# Nanobody design against a Sel1 repeat family protein

Target, a Sel1 repeat family protein: MARFEINNAEHAGMGPQTITSDVFFQMGINHSIGRGVPADMVAAHMWFNLAAAQGNREAIRYRQEISQEMSASEIAEAQRHAREWLYRH

Starting nanobody, numbered sequentially along the chain: EVQLVESGGGLVQPGGSLRLSCAASGFDIDDVSLSWVRQAPGKGLEWIGRIFLHGVTNYNPSLKSLVTISRDNSKNTLYLQMNSLRAEDTATYYCARAFRPGSGSGSSKTIWGQGTTVTVSS

Predicted complex (target, then binder):
């Protein structure tokens, strides 16, 4: 029984996960651990921001965890990068 | 109350293996990322690796062939398996939350266990 509407648009700005949000999420993971790219927490946070905006709930959780290791200026930079990305794409 | 308690340390001969445990209480280990960190006598902190939510792991490149991090969610326990131990692996081993690799000391947000001591000696 699907009593929880976790992936529905009815939950606090969360839509269903999309193929695009999964790609953003994987980019966040890859930058968190340096898989195929140098490890970069600012980039990881940026990609998790983009995934979360698409409704990826796991990206919200990962973003929260990596933020514990980041400075306020690093977080602000990641947020600016995510806004710039959205403007250009 | 949030606590991390390490165990499984002791004396081991060179070439031996050892599995350390970190029992967590006050939270679900599957909901957070946790690290293993060690400190050899008279040395600074060395980050060993971490496990993120859902089992994604990340290791110090210098140590990745020697260690494995795992967890058992039913026991709320994090593990560090160490193989081919040498004298240089003698250290106090900690599990930690919110420890940034390379930070040298953690931060005000870092939650530490009390540590378990491993001595590798003939």
């Amino acid at each position: 029984m699907a009593r929880f509407e976790i992936n529905n648009a009815e939950h606090a700005g969360m839509g269903p996960q999309t193929i695009t949000s999964d790609v953003f999420f994987q980019m966040g993971i890859n930058h968190s651990i340096g898989r195929g790219v140098p490890a970069d927490m600012v980039a990881a946070h940026m990609w998790f921001n983009l995934a979360a905006a698409q409704g990826n709930r796991e990206a919200i959780r990962y973003r929260q965890e990596i933020s514990q290791e980041m400075s306020a200026s690093e977080i602000a930079e990641a947020q600016r990068h995510a806004r710039e990305w959205l403007y250009r794409h | 109350e949030v606590q991390l308690v390490e165990s499984g340390g002791g004396l081991v001969q060179p070439g031996g293996s050892l599995r350390l445990s970190c029992a967590a209480s006050g939270f679900d280990i599957d909901d957070v990322s946790l690290s293993w960190v060690r400190q050899a006598p008279g040395k600074g902190l060395e980050w060993i690796g971490r496990i993120f939510l859902h089992g994604v792991t990340n290791y110090n490149p210098s140590l990745k062939s020697l260690v494995t991090i795992s967890r058992d969610n039913s026991k709320n326990t994090l593990y560090l398996q160490m193989n081919s131990l040498r004298a240089e692996d003698t250290a106090t081993y900690y599990c930690a939350r919110a420890f940034r690799p390379g930070s040298g000391s953690g931060s005000s947000k870092t939650i530490w266990g009390q540590g378990t001591t491993v001595t590798v000696s003939s």

All structures and mutation outcomes here are computed predictions, not measurements.

## Step 1: F52I and A98G

The starting design is the first reference. Its CDR2 residue F52 rests against target I33 and Y62, while A98 in CDR3 grazes target Q68 and E69. With both side chains made smaller, the variant comes out far behind in the prediction. It has no reliable pose, so contacts cannot explain the drop.

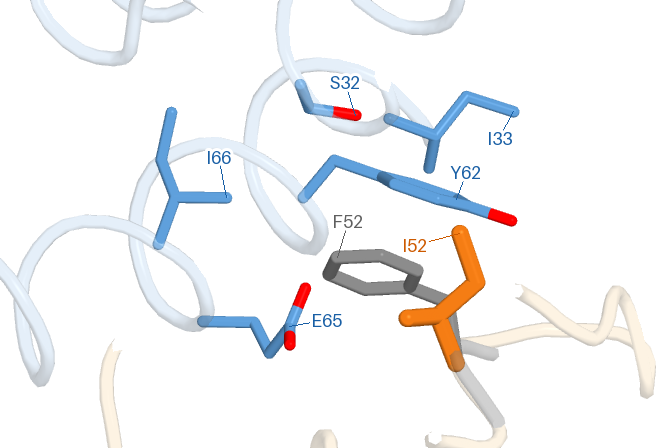
F52I, with the old side chain in gray, the new one in orange, and target S32, I33, Y62, E65 and I66 in blue. In every panel, a dashed line is a polar contact in that particular model; a bond that most other predictions lack is treated as absent in the text.

## Step 2: F52I and S103T

The binder's F52 ring, against target I33 and Y62, is replaced again, now alongside S103, which has no stable target contact. This pair underperforms in silico. Binder I52 keeps target Y62 but loses I33, and T103 finds no partner. Binder R100 also shifts its packing from target E69 to M41. Thinner packing at position 52 may be a cost in this background.

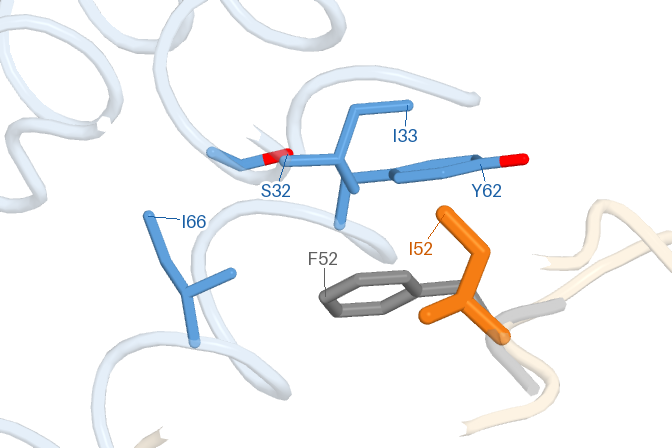
F52I beside target S32, I33, Y62 and I66.

## Step 3: V56L and G102Y

Binder V56 lies against target I33, and binder G102 makes no lasting contact. The variant outperforms the reference by a wide margin in silico and takes its place, so both mutations carry forward.

Binder L56 reaches target I29, while Y102 hydrogen-bonds to the backbone of target S32 and covers A39 and M41. Binder S33 adds a hydrogen bond to target E69, although some contacts lapse, including binder F52 with target I33. The larger side chains probably bury more nonpolar surface, with tyrosine adding a polar anchor, but their contributions cannot be separated.

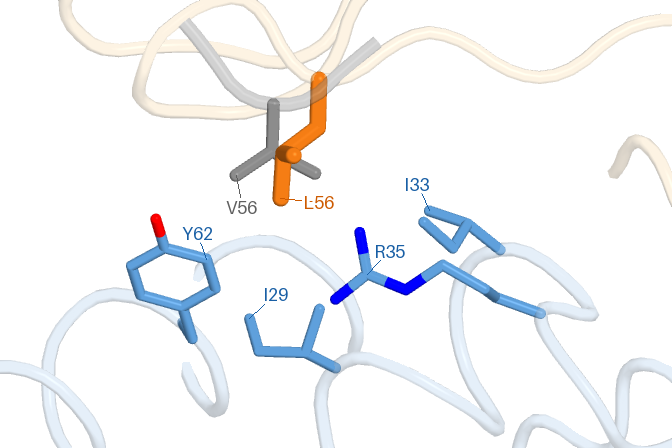
V56L among target I29, I33, R35 and Y62.

## Step 4: S33I and F52I

Binder S33 hydrogen-bonds to target E69 and, through its backbone, to E65. Binder F52 now sits against target S32, Y62, E65 and I66. Isoleucine at both positions leaves the design far behind in the prediction, without a dependable pose. A branched, nonpolar residue at 33 may fit poorly beside the glutamates.

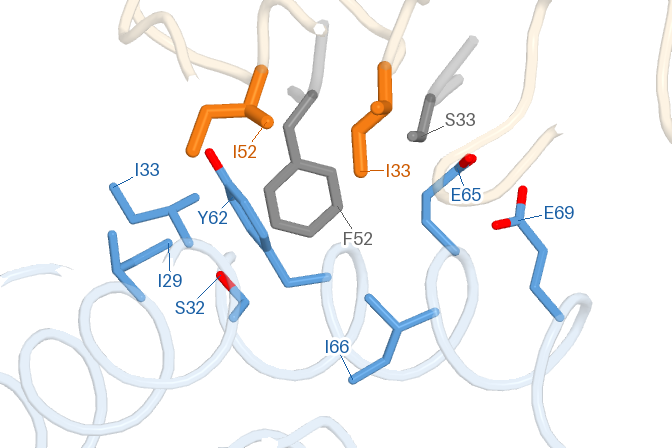
S33I and F52I near target I33, Y62, E65, I66 and E69.

## Step 5: D31Q and V32Y

In CDR1, D31 forms a salt bridge with target R61, and V32 only brushes target E65. In silico, the double mutant underperforms badly. It cannot be placed on the target with confidence. Glutamine lacks the charge that complements arginine, and tyrosine may crowd the target helix; either could be responsible.

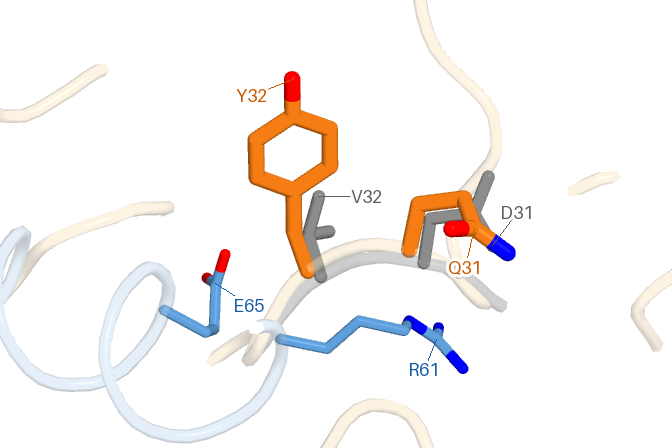
D31Q and V32Y laid onto the reference pose, with target R61 and E65.

## Step 6: D31S and R97Y

Both binder residues form salt bridges, D31 with target R61 and R97 with target E65. The prediction puts this variant far behind the reference. No convincing complex emerges. Serine and tyrosine can hydrogen-bond but are neutral, so lost charge pairing is a plausible cause.

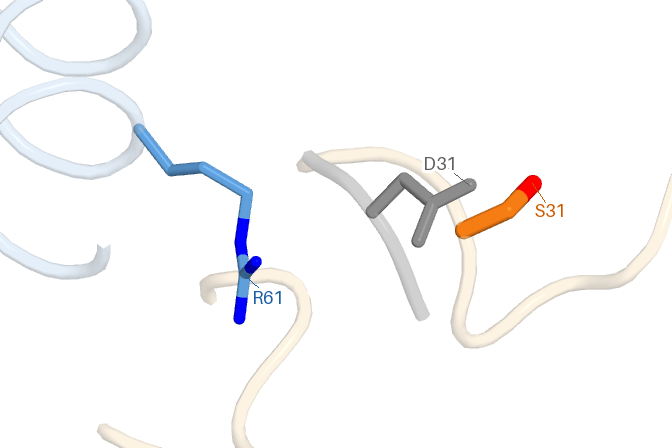
D31S next to target R61.

## Step 7: R100S and K109T

In CDR3, R100 lies along target E69 and S71, and K109 hydrogen-bonds to the backbone of target S67. Shortening both gives a design that strongly underperforms in silico. Binder S100 hydrogen-bonds to the backbone of target E69 but loses the packing, and T109 has no steady contact. The reach of the original side chains, or their positive charge near an acidic surface, probably matters.

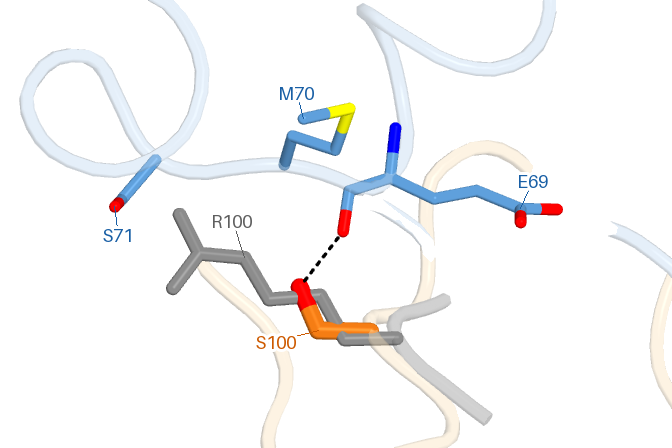
R100S alongside target E69, M70 and S71.

## Step 8: N58R and R100L

Binder N58 touches target I33, while binder R100 leans on target E69 and S71. The variant falls far behind in the prediction, and its placement is uncertain. Arginine may be too long for position 58, or leucine too nonpolar for the surroundings of position 100.

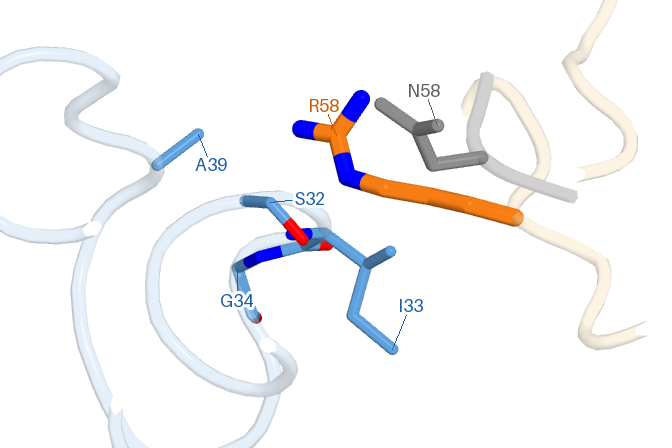
N58R near target S32, I33, G34 and A39.

## Step 9: D28T and H54I

Binder D28 has no regular partner on the target, whereas H54 both rests on and hydrogen-bonds to target Y62. These mutations underperform heavily in silico. Binder I54 still touches target Y62 and makes a backbone hydrogen bond to it, but its side chain cannot form one. Binder R50 and R100 lose packing against target E69 and S71, respectively. Losing histidine's polar ring may contribute, though an indirect effect of D28T is possible.

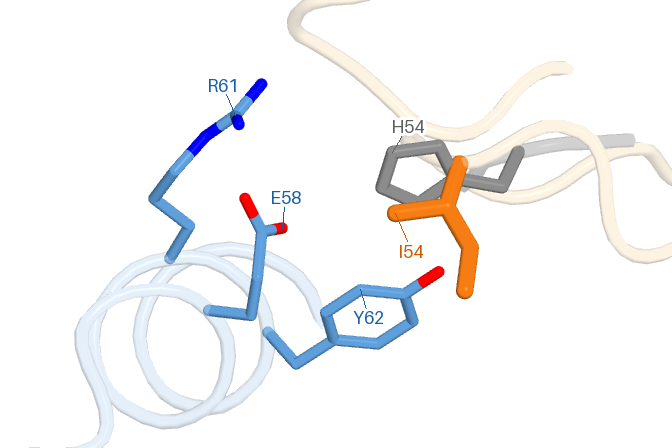
H54I with target E58, R61 and Y62.

## Step 10: H54F and P101G

Binder H54, the hydrogen-bond partner of target Y62, changes together with P101, which sits on target E69. The result comes out far behind the reference in the prediction. Binder F54 packs against target E58 and Y62 without histidine's hydrogen bond, and G101 makes no stable contact. A ring alone may not suffice at 54, and glycine may loosen a CDR3 shape that proline holds.

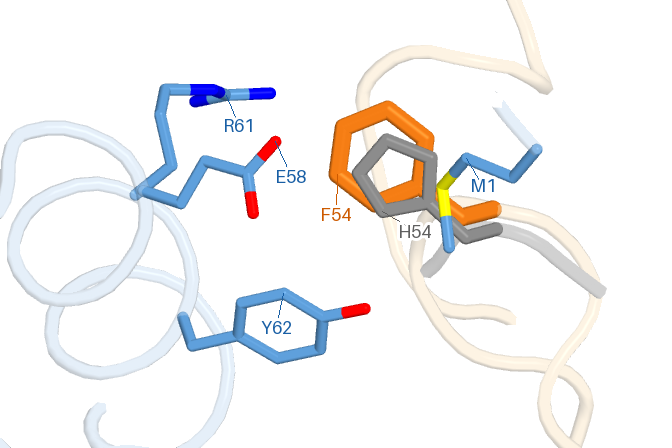
H54F amid target M1, E58, R61 and Y62.

## Step 11: H54Y and N58W

Larger aromatics replace binder H54, which contacts target Y62, and binder N58, which contacts target I33. In silico the variant underperforms by a large margin. With no trustworthy pose to inspect, crowding between CDR2 and the target is only a possible explanation.

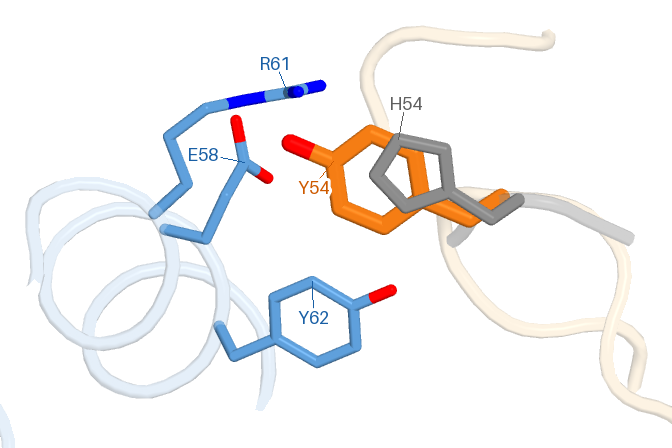
H54Y overlaid on the reference pose, beside target E58, R61 and Y62.

## Step 12: F52I and A98G

The mutations of step 1 are applied to the reference carrying L56 and Y102. Here binder F52 contacts target S32, Y62, E65 and I66, and binder A98 rests on target Q68. The variant comes out ahead in the prediction and becomes the reference, with both mutations kept.

Binder I52 sits against target I33 and Y62, and G98 skims target Q68 and E69. Binder H54 moves its hydrogen bond from target Y62 to E58, L53 regains a backbone hydrogen bond to target Y62, and S33 loses its bond to target E69. Since the same pair falls far behind in step 1, its effect depends on V56L, G102Y or both. Their added contacts may hold the binder in place while smaller side chains let the loops settle.

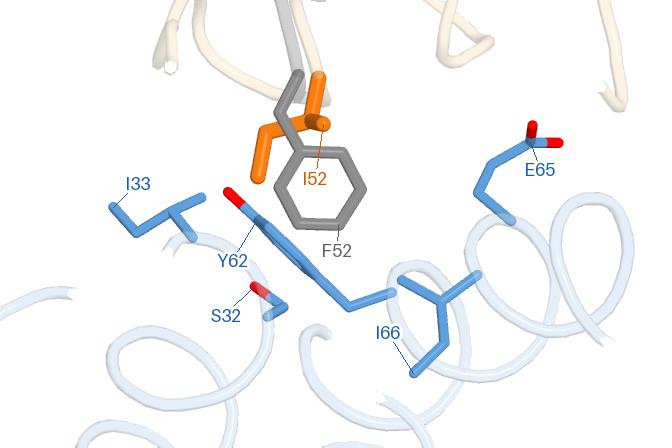
F52I surrounded by target S32, I33, Y62, E65 and I66.

## Step 13: S33L and P101R

Binder S33 makes a backbone hydrogen bond to target E65, and binder P101 lies against target E69. Enlarging both makes the design underperform sharply in silico, with no reliable binding mode. Arginine might seem to suit the nearby glutamates, but it gives up proline's rigidity, and leucine may not fit at 33.

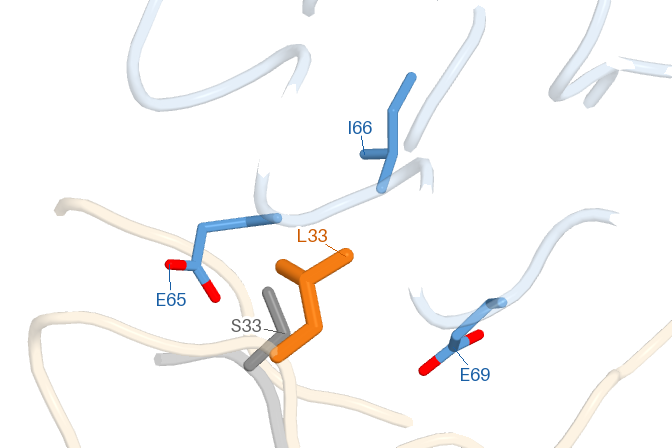
S33L facing target E65, I66 and E69.

## Step 14: R97A and G98I

Binder R97 pairs its charge with target E65, and its neighbor G98 lightly touches target Q68 and E69. This variant lands far behind in the prediction and adopts no clear pose. As in step 6, removing the R97 salt bridge is a likely cost, though added bulk at 98 could also interfere.

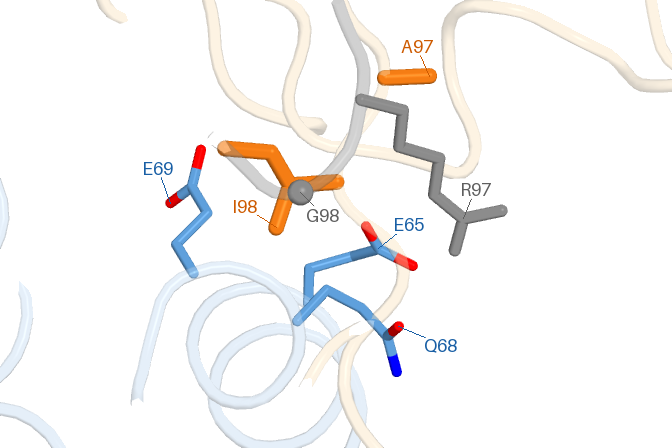
R97A and G98I placed on the reference pose, with target E65, Q68 and E69.

## Step 15: S33G and R50Q

Binder S33 has its backbone hydrogen bond to target E65. Binder R50 links two parts of the target, hydrogen-bonding to the backbone of its S32 and forming a salt bridge with its E69. The reference far outperforms this variant in silico. The complex is not confidently modelled. Shorter, neutral glutamine probably cannot replace arginine's link, and glycine may make CDR1 too flexible.

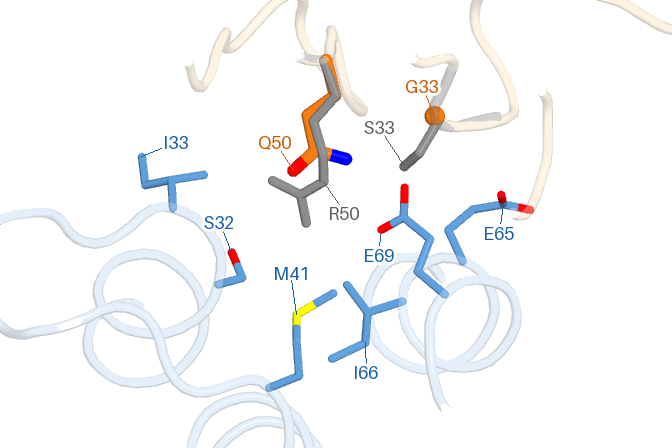
S33G and R50Q laid onto the reference pose, near target S32, I33, E65 and E69.

## Step 16: H54I and G98A

Binder H54 now hydrogen-bonds to target E58 and rests on Y62, while binder G98 has only glancing contact with target Q68 and E69. The pair comes out behind in the prediction. Binder A98 packs against target Q68, and I54 contacts target Y62, including a backbone hydrogen bond. The bond to target E58 disappears, as do hydrogen bonds from binder L53 and N58. Added nonpolar packing seems not to repay these polar losses.

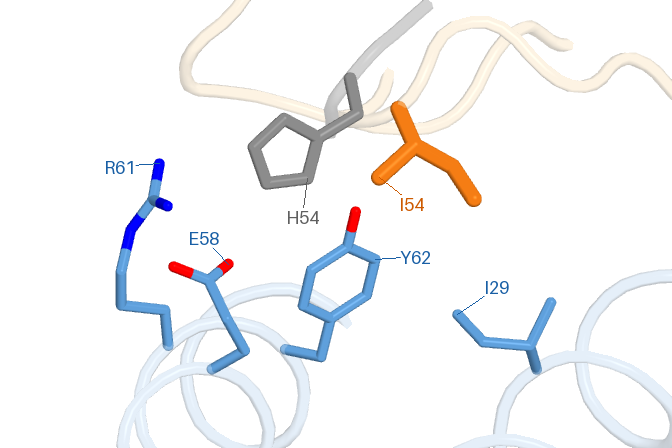
H54I close to target I29, E58, R61 and Y62.

## Step 17: I52T and Y102L

Binder I52 touches target I33 and Y62, and binder Y102 covers target A39 and M41 while hydrogen-bonding to the target's S32 backbone. Mutating both produces a design that greatly underperforms in silico and lacks a credible pose. Threonine offers less nonpolar surface, and leucine has neither tyrosine's ring nor its hydroxyl, so both sites may suffer.

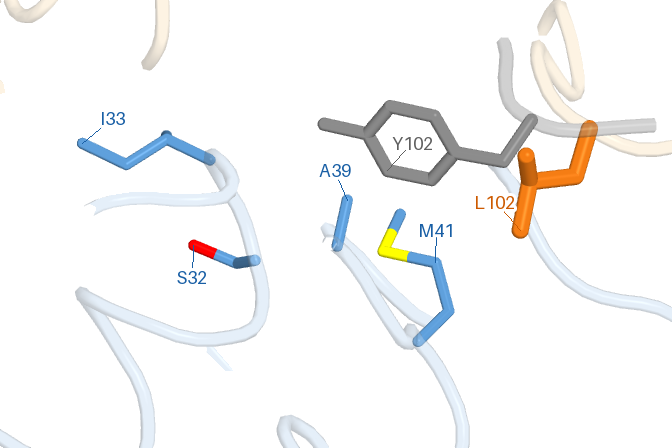
Y102L superimposed on the reference pose, with target S32, I33, A39 and M41.

## Step 18: L53F and P101L

Binder L53 nestles among target R61, Y62 and E65, with a backbone hydrogen bond to Y62, and binder P101 meets target E69. In the prediction, the variant ends up far behind. Its position on the target is unresolved. Phenylalanine may be too large for the site, or CDR3 may depend on proline's constraint.

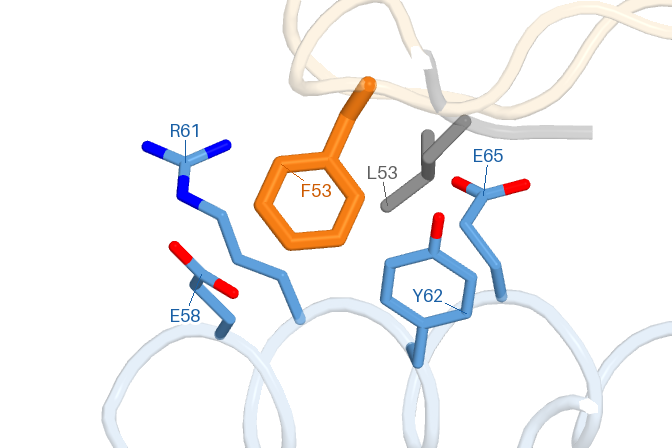
L53F against target E58, R61, Y62 and E65.

## The final design

The best design is the reference from step 12, carrying F52I, V56L, A98G and G102Y. It far outperforms the starting nanobody in silico, and its interface is predicted with confidence.

Final sequence: EVQLVESGGGLVQPGGSLRLSCAASGFDIDDVSLSWVRQAPGKGLEWIGRIILHGLTNYNPSLKSLVTISRDNSKNTLYLQMNSLRAEDTATYYCARGFRPYSGSGSSKTIWGQGTTVTVSS

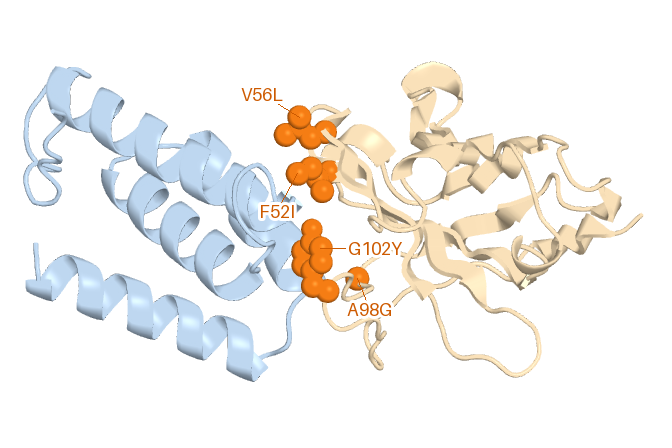
The whole final complex, with the target in pale blue, the binder in pale orange, and side chains that differ from the start as orange spheres.

## What this target wants from a binder

The predictions favor complementary charges along the target helix bearing R61, E65 and E69, met by binder D31, R97 and R50, respectively. Nearby, they favor a small polar serine at binder position 33, leucine at 53, and a histidine at 54 that can pack on target Y62 while hydrogen-bonding to E58.

The largest predicted gain comes with wider nonpolar coverage, from binder L56 on target I29 together with binder Y102 on target A39 and M41, where it also bonds to the S32 backbone. With those present, the smaller binder pair I52 and G98 is preferred, although it is strongly disfavored without them. The favored design also keeps a compact polar N58 at target I33, and a long R100 and rigid P101 over target E69.

The predictions argue against neutralizing the salt bridges, replacing binder H54 or P101, or adding bulk at binder positions 32, 33, 53 and 58. Because every step changes two residues, these preferences for single positions remain inferences.